# Nanobody substitutions against Sm protein F

The target is Sm protein F from the BOP clade.

Target sequence: MATVPVNPKPFLNNLTGKPVIVKLKWGMEYKGYLVSVDSYMNLQLANTEEYIDGQFSGNLGEILIRCNNVMYMRGVPEDTEIEDAE

Starting nanobody, numbered sequentially along the chain: EVQLVESGGGLVQTGDSLRLSCAASGSSLRPIEMAWFRQAPGKQRELVARVSIGNNIEYADFAKVRFTISRDTAKQTVYLQMSSLRPEDTAVYYCAVRYDYSAYWGQGTQVTVSS

Predicted structure:
């Protein structure tokens, strides 16, 4: 079961402006910058790349991801915990 | 190639307002951060304000009350509204824009505030 914070909005707001990876329940991954999170927790990404099975599939630019499709979201890995503005 | 076009500077009197503009062009990506810096004669360049793609805004202490940064994402343009200007605000104001891997700087626009 995915963990559900008491209030997930602060976690998401801490990631706004930062690069993230969003994994969908359907298998694809999106790497982009988190622009905003709406009141329904839908995610707007910019400068977004799609990856399928770990391989780059295309540039999507700006997309909206419905929260019910998200398996997980994290800041850019490695090394960096997260908030690397580069 | 990314180009930055700054405008809005000039000579004004103490107490006046000015609005600086900086438009970025030449990239299909959205800017990750847009910012204003200034450099007064004999001083180091210093941050005035910055705004991220996620709309997180930071002001230098001297700017918090009198200056407002804003942007128009459709035009890739950042603004600096300066009010209650003082002679110590006299400086060259630089626009800066960062994408994933690179930052770009404008040529600067002079703001001169006479007493």
């Amino acid at each position: 079961m995915a963990t559900v914070p008491v209030n997930p909005k602060p976690f998401l707001n801490n990631l706004t402006g930062k690069p993230v990876i969003v994994k969908l329940k359907w298998g694809m991954e999106y790497k982009g910058y988190l622009v905003s999170v709406d009141s329904y927790m839908n995610l707007q990404l910019a400068n977004t790349e799609e990856y399928i099975d770990g391989q780059f599939s295309g540039n999507l630019g700006e997309i909206l991801i419905r929260c019910n499709n998200v398996m997980y979201m994290r800041g850019v890995p490695e090394d960096t915990e997260i908030e690397d503005a580069e | 190639e990314v180009q930055l076009v700054e405008s809005g500077g000039g000579l004004v009197q103490t107490g006046d307002s000015l609005r600086l503009s900086c438009a970025a062009s030449g990239s299909s990506l959205r800017p990750i951060e847009m910012a204003w810096f200034r450099q007064a004669p004999g001083k180091q360049r210093e941050l005035v304000a910055r705004v991220s793609i996620g709309n997180n805004i930071e002001y230098a202490d001297f700017a918090k009350v009198r200056f407002t940064i804003s942007r128009d994402t459709a035009k890739q343009t950042v603004y600096l509204q300066m009010s209650s200007l003082r002679p110590e605000d006299t400086a060259v104001y630089y626009c800066a824009v960062r994408y994933d891997y690179s930052a770009y700087w404008g040529q600067g626009t002079q703001v001169t505030v006479s007493s």

All structures and binding effects here are computed predictions, not experimental measurements.

## Mutant 1

Q: The starting nanobody is the first template. What happens on changing its arginine 30 to lysine and glycine 54 to threonine?

A: The modelled interface deteriorates, with no reliable pose. In CDR1, Arg30 had packed against target Val35 and Glu62, forming a salt bridge with the latter, while CDR2's Gly54 only grazed the target. Either substitution could be responsible.

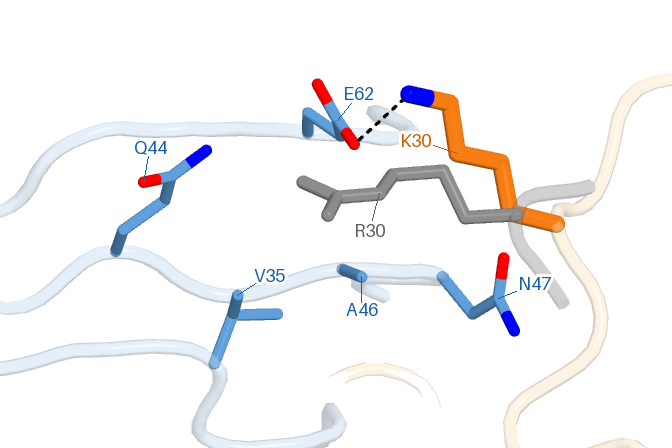
Arginine 30 to lysine near target Val35, Asn47 and Glu62, with the old side chain gray, the new orange and target residues blue. Here and below, any dashes link polar atoms that lie close in one sampled model; some don't hold up in repeat predictions, and the text doesn't count them.

## Mutant 2

Q: What follows from changing CDR1's leucine 29 to phenylalanine?

A: The modelled interface deteriorates and the pose becomes uncertain. Leu29 rests against target Asn47, where a rigid aromatic ring may fit poorly.

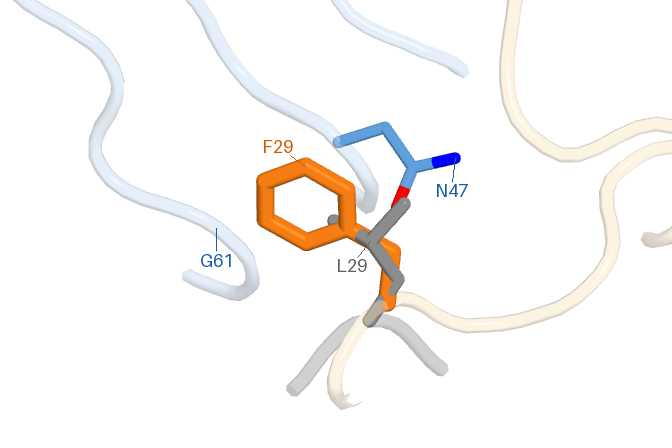
Leucine 29 to phenylalanine beside target Asn47 and Gly61.

## Mutant 3

Q: What does glycine 54 to leucine do?

A: It makes the modelled interface deteriorate, leaving no dependable pose. Gly54 skims target Thr16, Gly17, Leu34 and Val35, and the gap is probably too small for leucine.

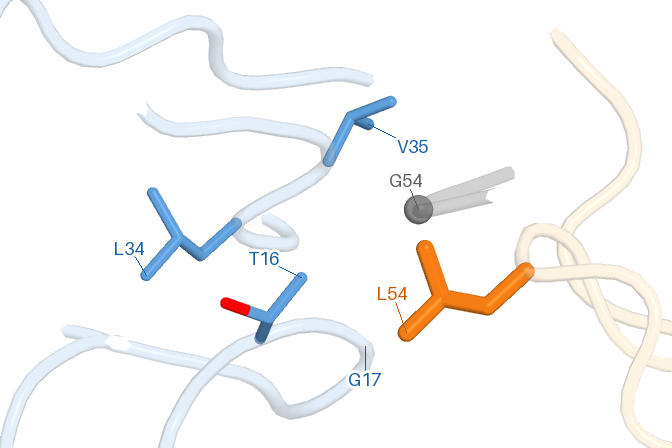
Glycine 54 to leucine near target Thr16, Gly17, Leu34 and Val35.

## Mutant 4

Q: How does arginine 30 to tyrosine fare alongside arginine 98 to lysine?

A: The modelled interface deteriorates, and no convincing pose emerges. Tyrosine cannot reproduce Arg30's salt bridge to target Glu62. That is the likelier cause, since CDR3's Arg98 has no stable target contact in this template.

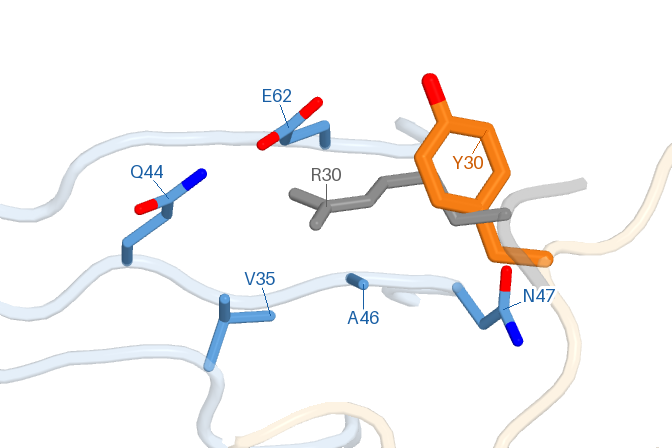
Arginine 30 to tyrosine near target Val35, Asn47 and Glu62.

## Mutant 5

Q: What comes of serine 52 to threonine with glycine 54 to alanine, both in CDR2?

A: The modelled interface improves, making this the template. Ala54 packs against target Thr16 and Val35, which glycine only brushed, although binder Ile53 loses contact with target Gly17. Thr52, like serine, hardly reaches Gly17. Alanine's methyl plausibly fills a small gap, but neither substitution is tested alone.

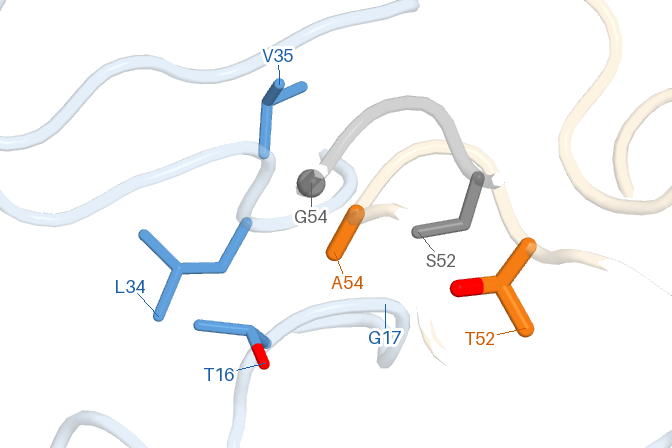
Glycine 54 to alanine and serine 52 to threonine near target Thr16, Gly17 and Val35.

## Mutant 6

Q: What if glutamate 33 becomes histidine and valine 97 becomes tyrosine?

A: The modelled interface deteriorates sharply, with no trustworthy pose. CDR1's Glu33 had packed against target Glu81 and Ile82 and hydrogen-bonded to the Ile82 backbone; CDR3's Val97 just grazed Ile82. Either new ring might disturb that arrangement.

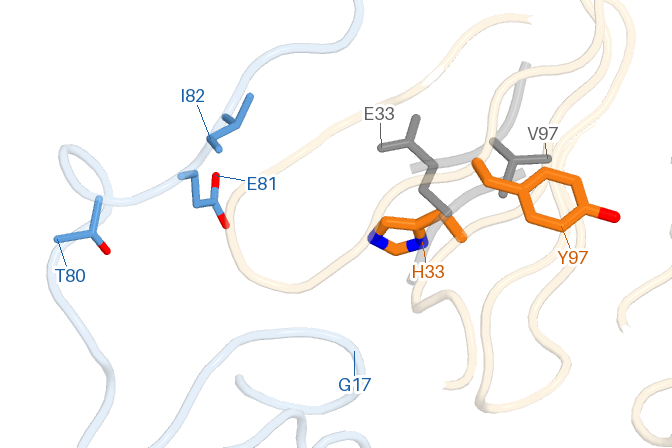
Glutamate 33 to histidine and valine 97 to tyrosine near target Glu81 and Ile82.

## Mutant 7

Q: What is the effect of aspartate 100 to asparagine in CDR3?

A: The modelled interface improves, and Asn100 joins the template. Both residues pack against target Tyr33 and hydrogen-bond to Asn47, while binder Asn56 gains a hydrogen bond to target Thr16. Shedding a negative charge while keeping the shape may suit this acidic target.

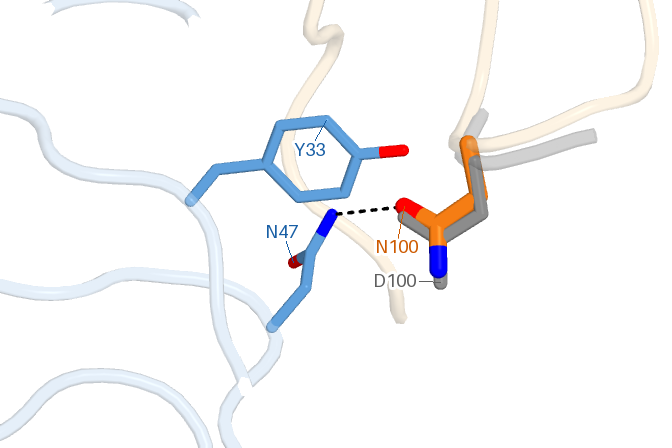
Aspartate 100 to asparagine beside target Tyr33 and Asn47.

## Mutant 8

Q: How does CDR1 respond to leucine 29 to asparagine plus isoleucine 32 to valine?

A: The modelled interface improves, so both are carried forward. Asn29 still packs against target Asn47 and Val32 against target Tyr33, while binder Asn56 loses its new bond to target Thr16. These contacts do not explain the gain.

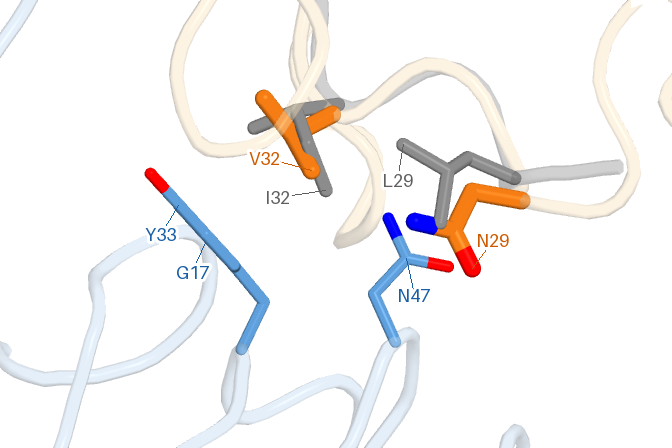
Leucine 29 to asparagine and isoleucine 32 to valine beside target Asn47 and Tyr33.

## Mutant 9

Q: What happens with isoleucine 53 to leucine in CDR2?

A: The modelled interface deteriorates. Residue 53 switches from target Val35 to Tyr33. Binder Ala103 gains packing against target Ile82, but binder Arg30, Ala54 and Asn100 stop packing against target Glu62, Val35 and Tyr33, respectively. Moving one branch apparently changes how the loops sit.

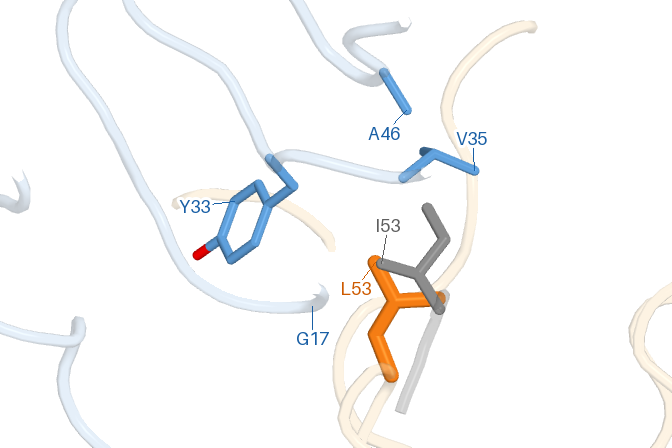
Isoleucine 53 to leucine near target Tyr33 and Val35.

## Mutant 10

Q: What results from arginine 30 to glutamate with tyrosine 101 to arginine?

A: The modelled interface deteriorates. Glu30 keeps a backbone hydrogen bond to target Asn47 but loses the Glu62 salt bridge. In CDR3, Tyr101 had hydrogen-bonded to target Lys31 and Glu49; Arg101 forms salt bridges with Glu49 and Asp79 but sits near positive Lys31. The new bridges apparently cannot offset the costs.

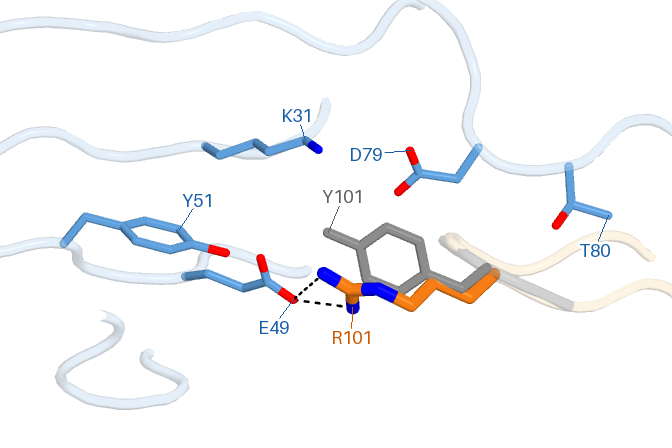
Tyrosine 101 to arginine near target Lys31, Glu49 and Asp79.

## Mutant 11

Q: How do arginine 98 to tyrosine and alanine 103 to valine fare in CDR3?

A: Together they make the modelled interface deteriorate greatly. In this template Arg98 forms a salt bridge with target Glu78, hydrogen-bonds to Tyr33 and the Thr80 backbone, and packs along Thr80 to Ile82. Tyrosine keeps only the Ile82 packing, which probably matters more than the marginal contacts at 103. Binder Tyr101 also loses its bond to target Lys31, and binder Trp105 leaves Ile82.

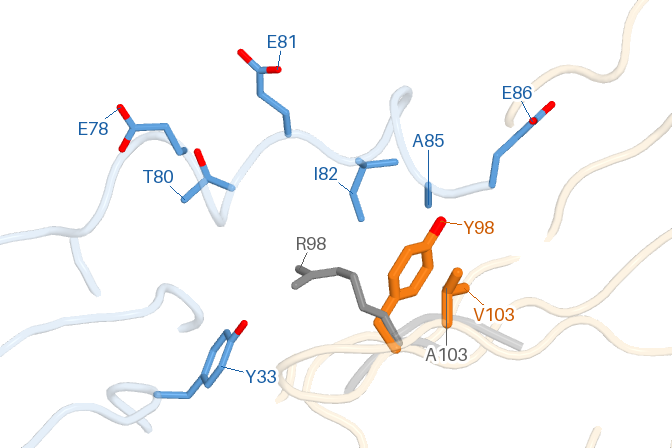
Arginine 98 to tyrosine and alanine 103 to valine near target Glu78, Thr80 and Ile82.

## Mutant 12

Q: What about valine 32 to phenylalanine?

A: The modelled interface deteriorates markedly, and no credible pose remains. Valine and isoleucine both pack against target Tyr33, so the site probably takes a compact branched side chain more readily than a ring.

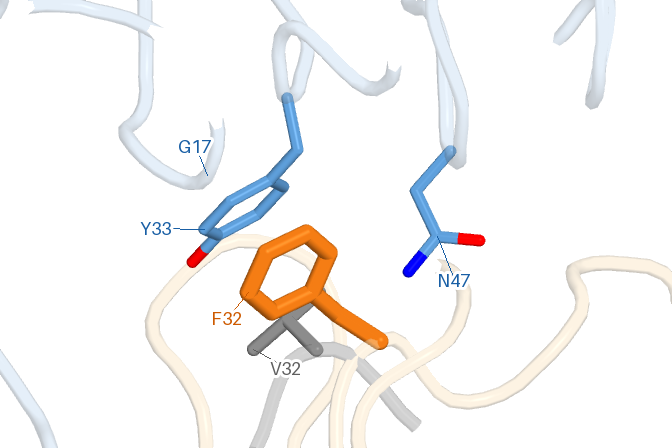
Valine 32 to phenylalanine beside target Tyr33.

## Mutant 13

Q: What does arginine 98 to lysine do by itself?

A: The modelled interface improves, and the template takes Lys98. The salt bridge moves from target Glu78 to Asp79, while the Thr80 backbone bond and Ile82 packing persist. The Tyr33 bond and some packing go, so a better-placed charge may be the benefit. This also points to Tyr30 as the problem in mutant 4, though the template differed.

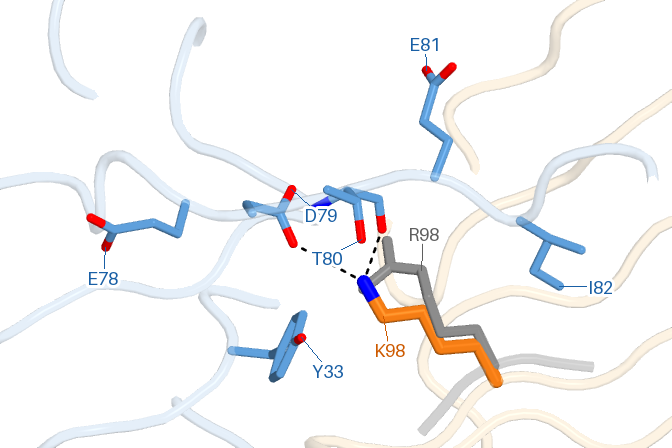
Arginine 98 to lysine near target Glu78, Asp79, Thr80 and Ile82.

## Mutant 14

Q: What follows from arginine 30 to aspartate with valine 97 to tyrosine?

A: There is a large deterioration in the modelled interface. Asp30 retains the backbone bond to target Asn47 but loses the packing and salt bridge with Glu62, whose charge it now shares. Tyr97 still only grazes target Ile82, and its contribution cannot be separated.

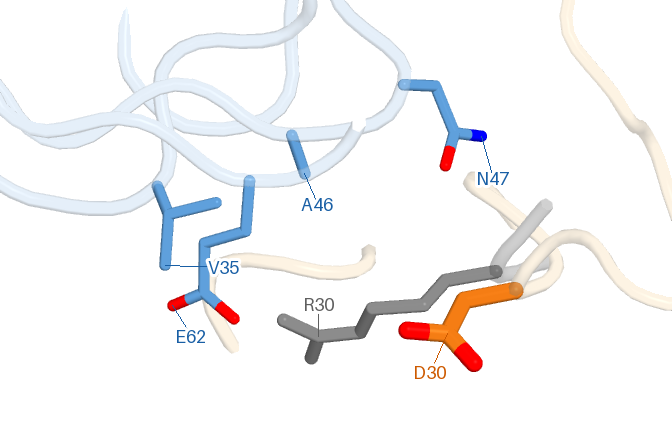
Arginine 30 to aspartate near target Asn47 and Glu62.

## Mutant 15

Q: What if arginine 50 becomes tyrosine and lysine 98 becomes serine?

A: The modelled interface deteriorates severely, without a reliable pose. CDR2's Arg50 had formed a salt bridge with target Glu81 and a hydrogen bond to the Ile82 backbone, while Lys98 paired with target Asp79. Removing both positive charges probably releases this acidic stretch.

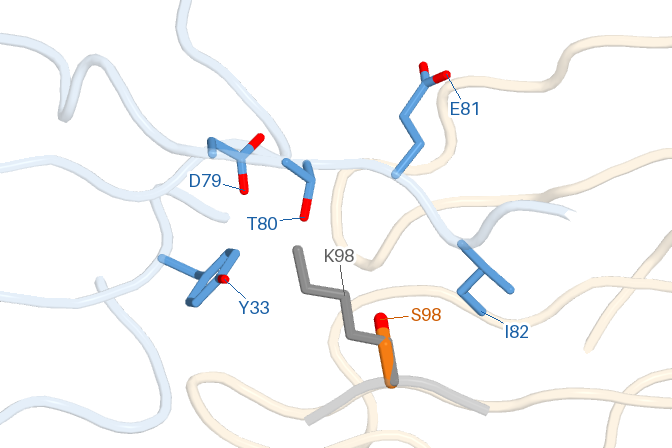
Lysine 98 to serine, overlaid on the template's pose, near target Asp79, Thr80 and Ile82.

## Mutant 16

Q: How does arginine 50 to asparagine fare with asparagine 100 to leucine?

A: Again the modelled interface deteriorates sharply. Short, neutral Asn50 keeps no stable target contact. Leu100 packs against target Tyr33 and Glu49, and its backbone bonds to Asn47, but its side chain cannot hydrogen-bond. Both losses may count, despite new packing between binder Ala103 and target Ala85.

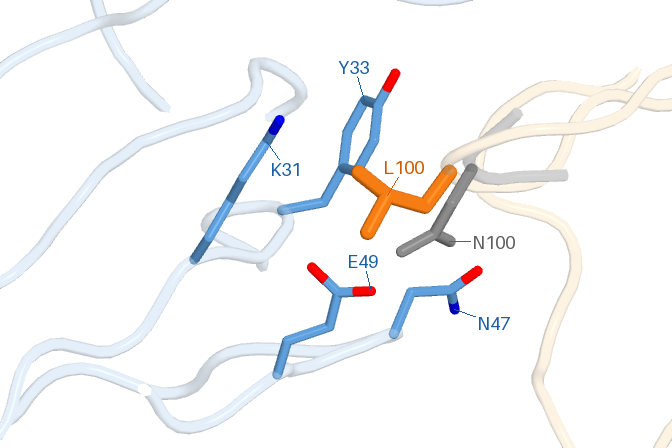
Asparagine 100 to leucine near target Tyr33, Asn47 and Glu49.

## Mutant 17

Q: What is the effect of isoleucine 53 to aspartate?

A: The modelled interface deteriorates greatly, and the pose is uncertain. Ile53 packs against hydrophobic target Val35, where burying a carboxylate would probably be costly. Since leucine also fares worse, shape seems to matter alongside hydrophobicity.

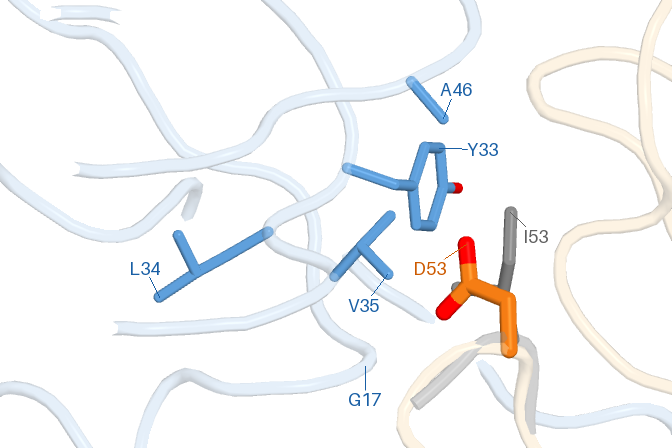
Isoleucine 53 to aspartate, overlaid on the template's pose, near target Tyr33 and Val35.

## Mutant 18

Q: What comes of alanine 54 to valine with valine 97 to tryptophan?

A: The modelled interface deteriorates substantially. Val54 keeps target Val35 but trades Thr16 for Gly17, Trp97 hardly touches target Ile82, and binder Tyr101 gains packing against target Lys31. Crowding at either substituted position is possible, but the contacts give no clear cause.

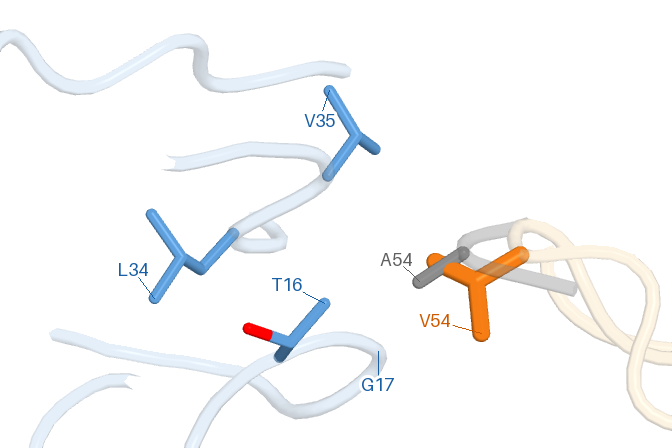
Alanine 54 to valine near target Thr16, Gly17 and Val35.

## What the predictions favor

The best design is mutant 13, whose confidently modelled interface is far better than the starting one. It carries Asn29, Val32, Thr52, Ala54, Lys98 and Asn100.

Final sequence: EVQLVESGGGLVQTGDSLRLSCAASGSSNRPVEMAWFRQAPGKQRELVARVTIANNIEYADFAKVRFTISRDTAKQTVYLQMSSLRPEDTAVYYCAVKYNYSAYWGQGTQVTVSS

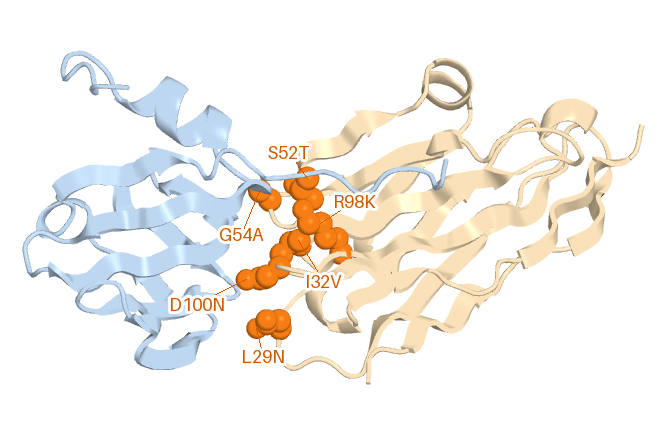
The final complex, with the target pale blue, the binder pale orange and side chains differing from the start as orange spheres.

The predictions favor positive side chains facing the target's acids: binder Arg30 at Glu62, Arg50 at Glu81 and Lys98 at Asp79. Polar binder residues supply hydrogen bonds: Asn100 to target Asn47, Tyr101 to Lys31 and Glu49, and Glu33 to the Ile82 backbone. Closely fitted hydrophobic groups do the packing, with binder Val32 on target Tyr33, Ile53 and Ala54 on Val35, and Phe37, Ala96 and Trp105 around Ile82.

They disfavor phenylalanine at binder positions 29 and 32, and leucine or aspartate at 53. Mostly from paired substitutions, and so less certainly, they also argue against anything larger than alanine at 54, aromatic rings at 97, and giving up the positive charge at 30, 50 or 98.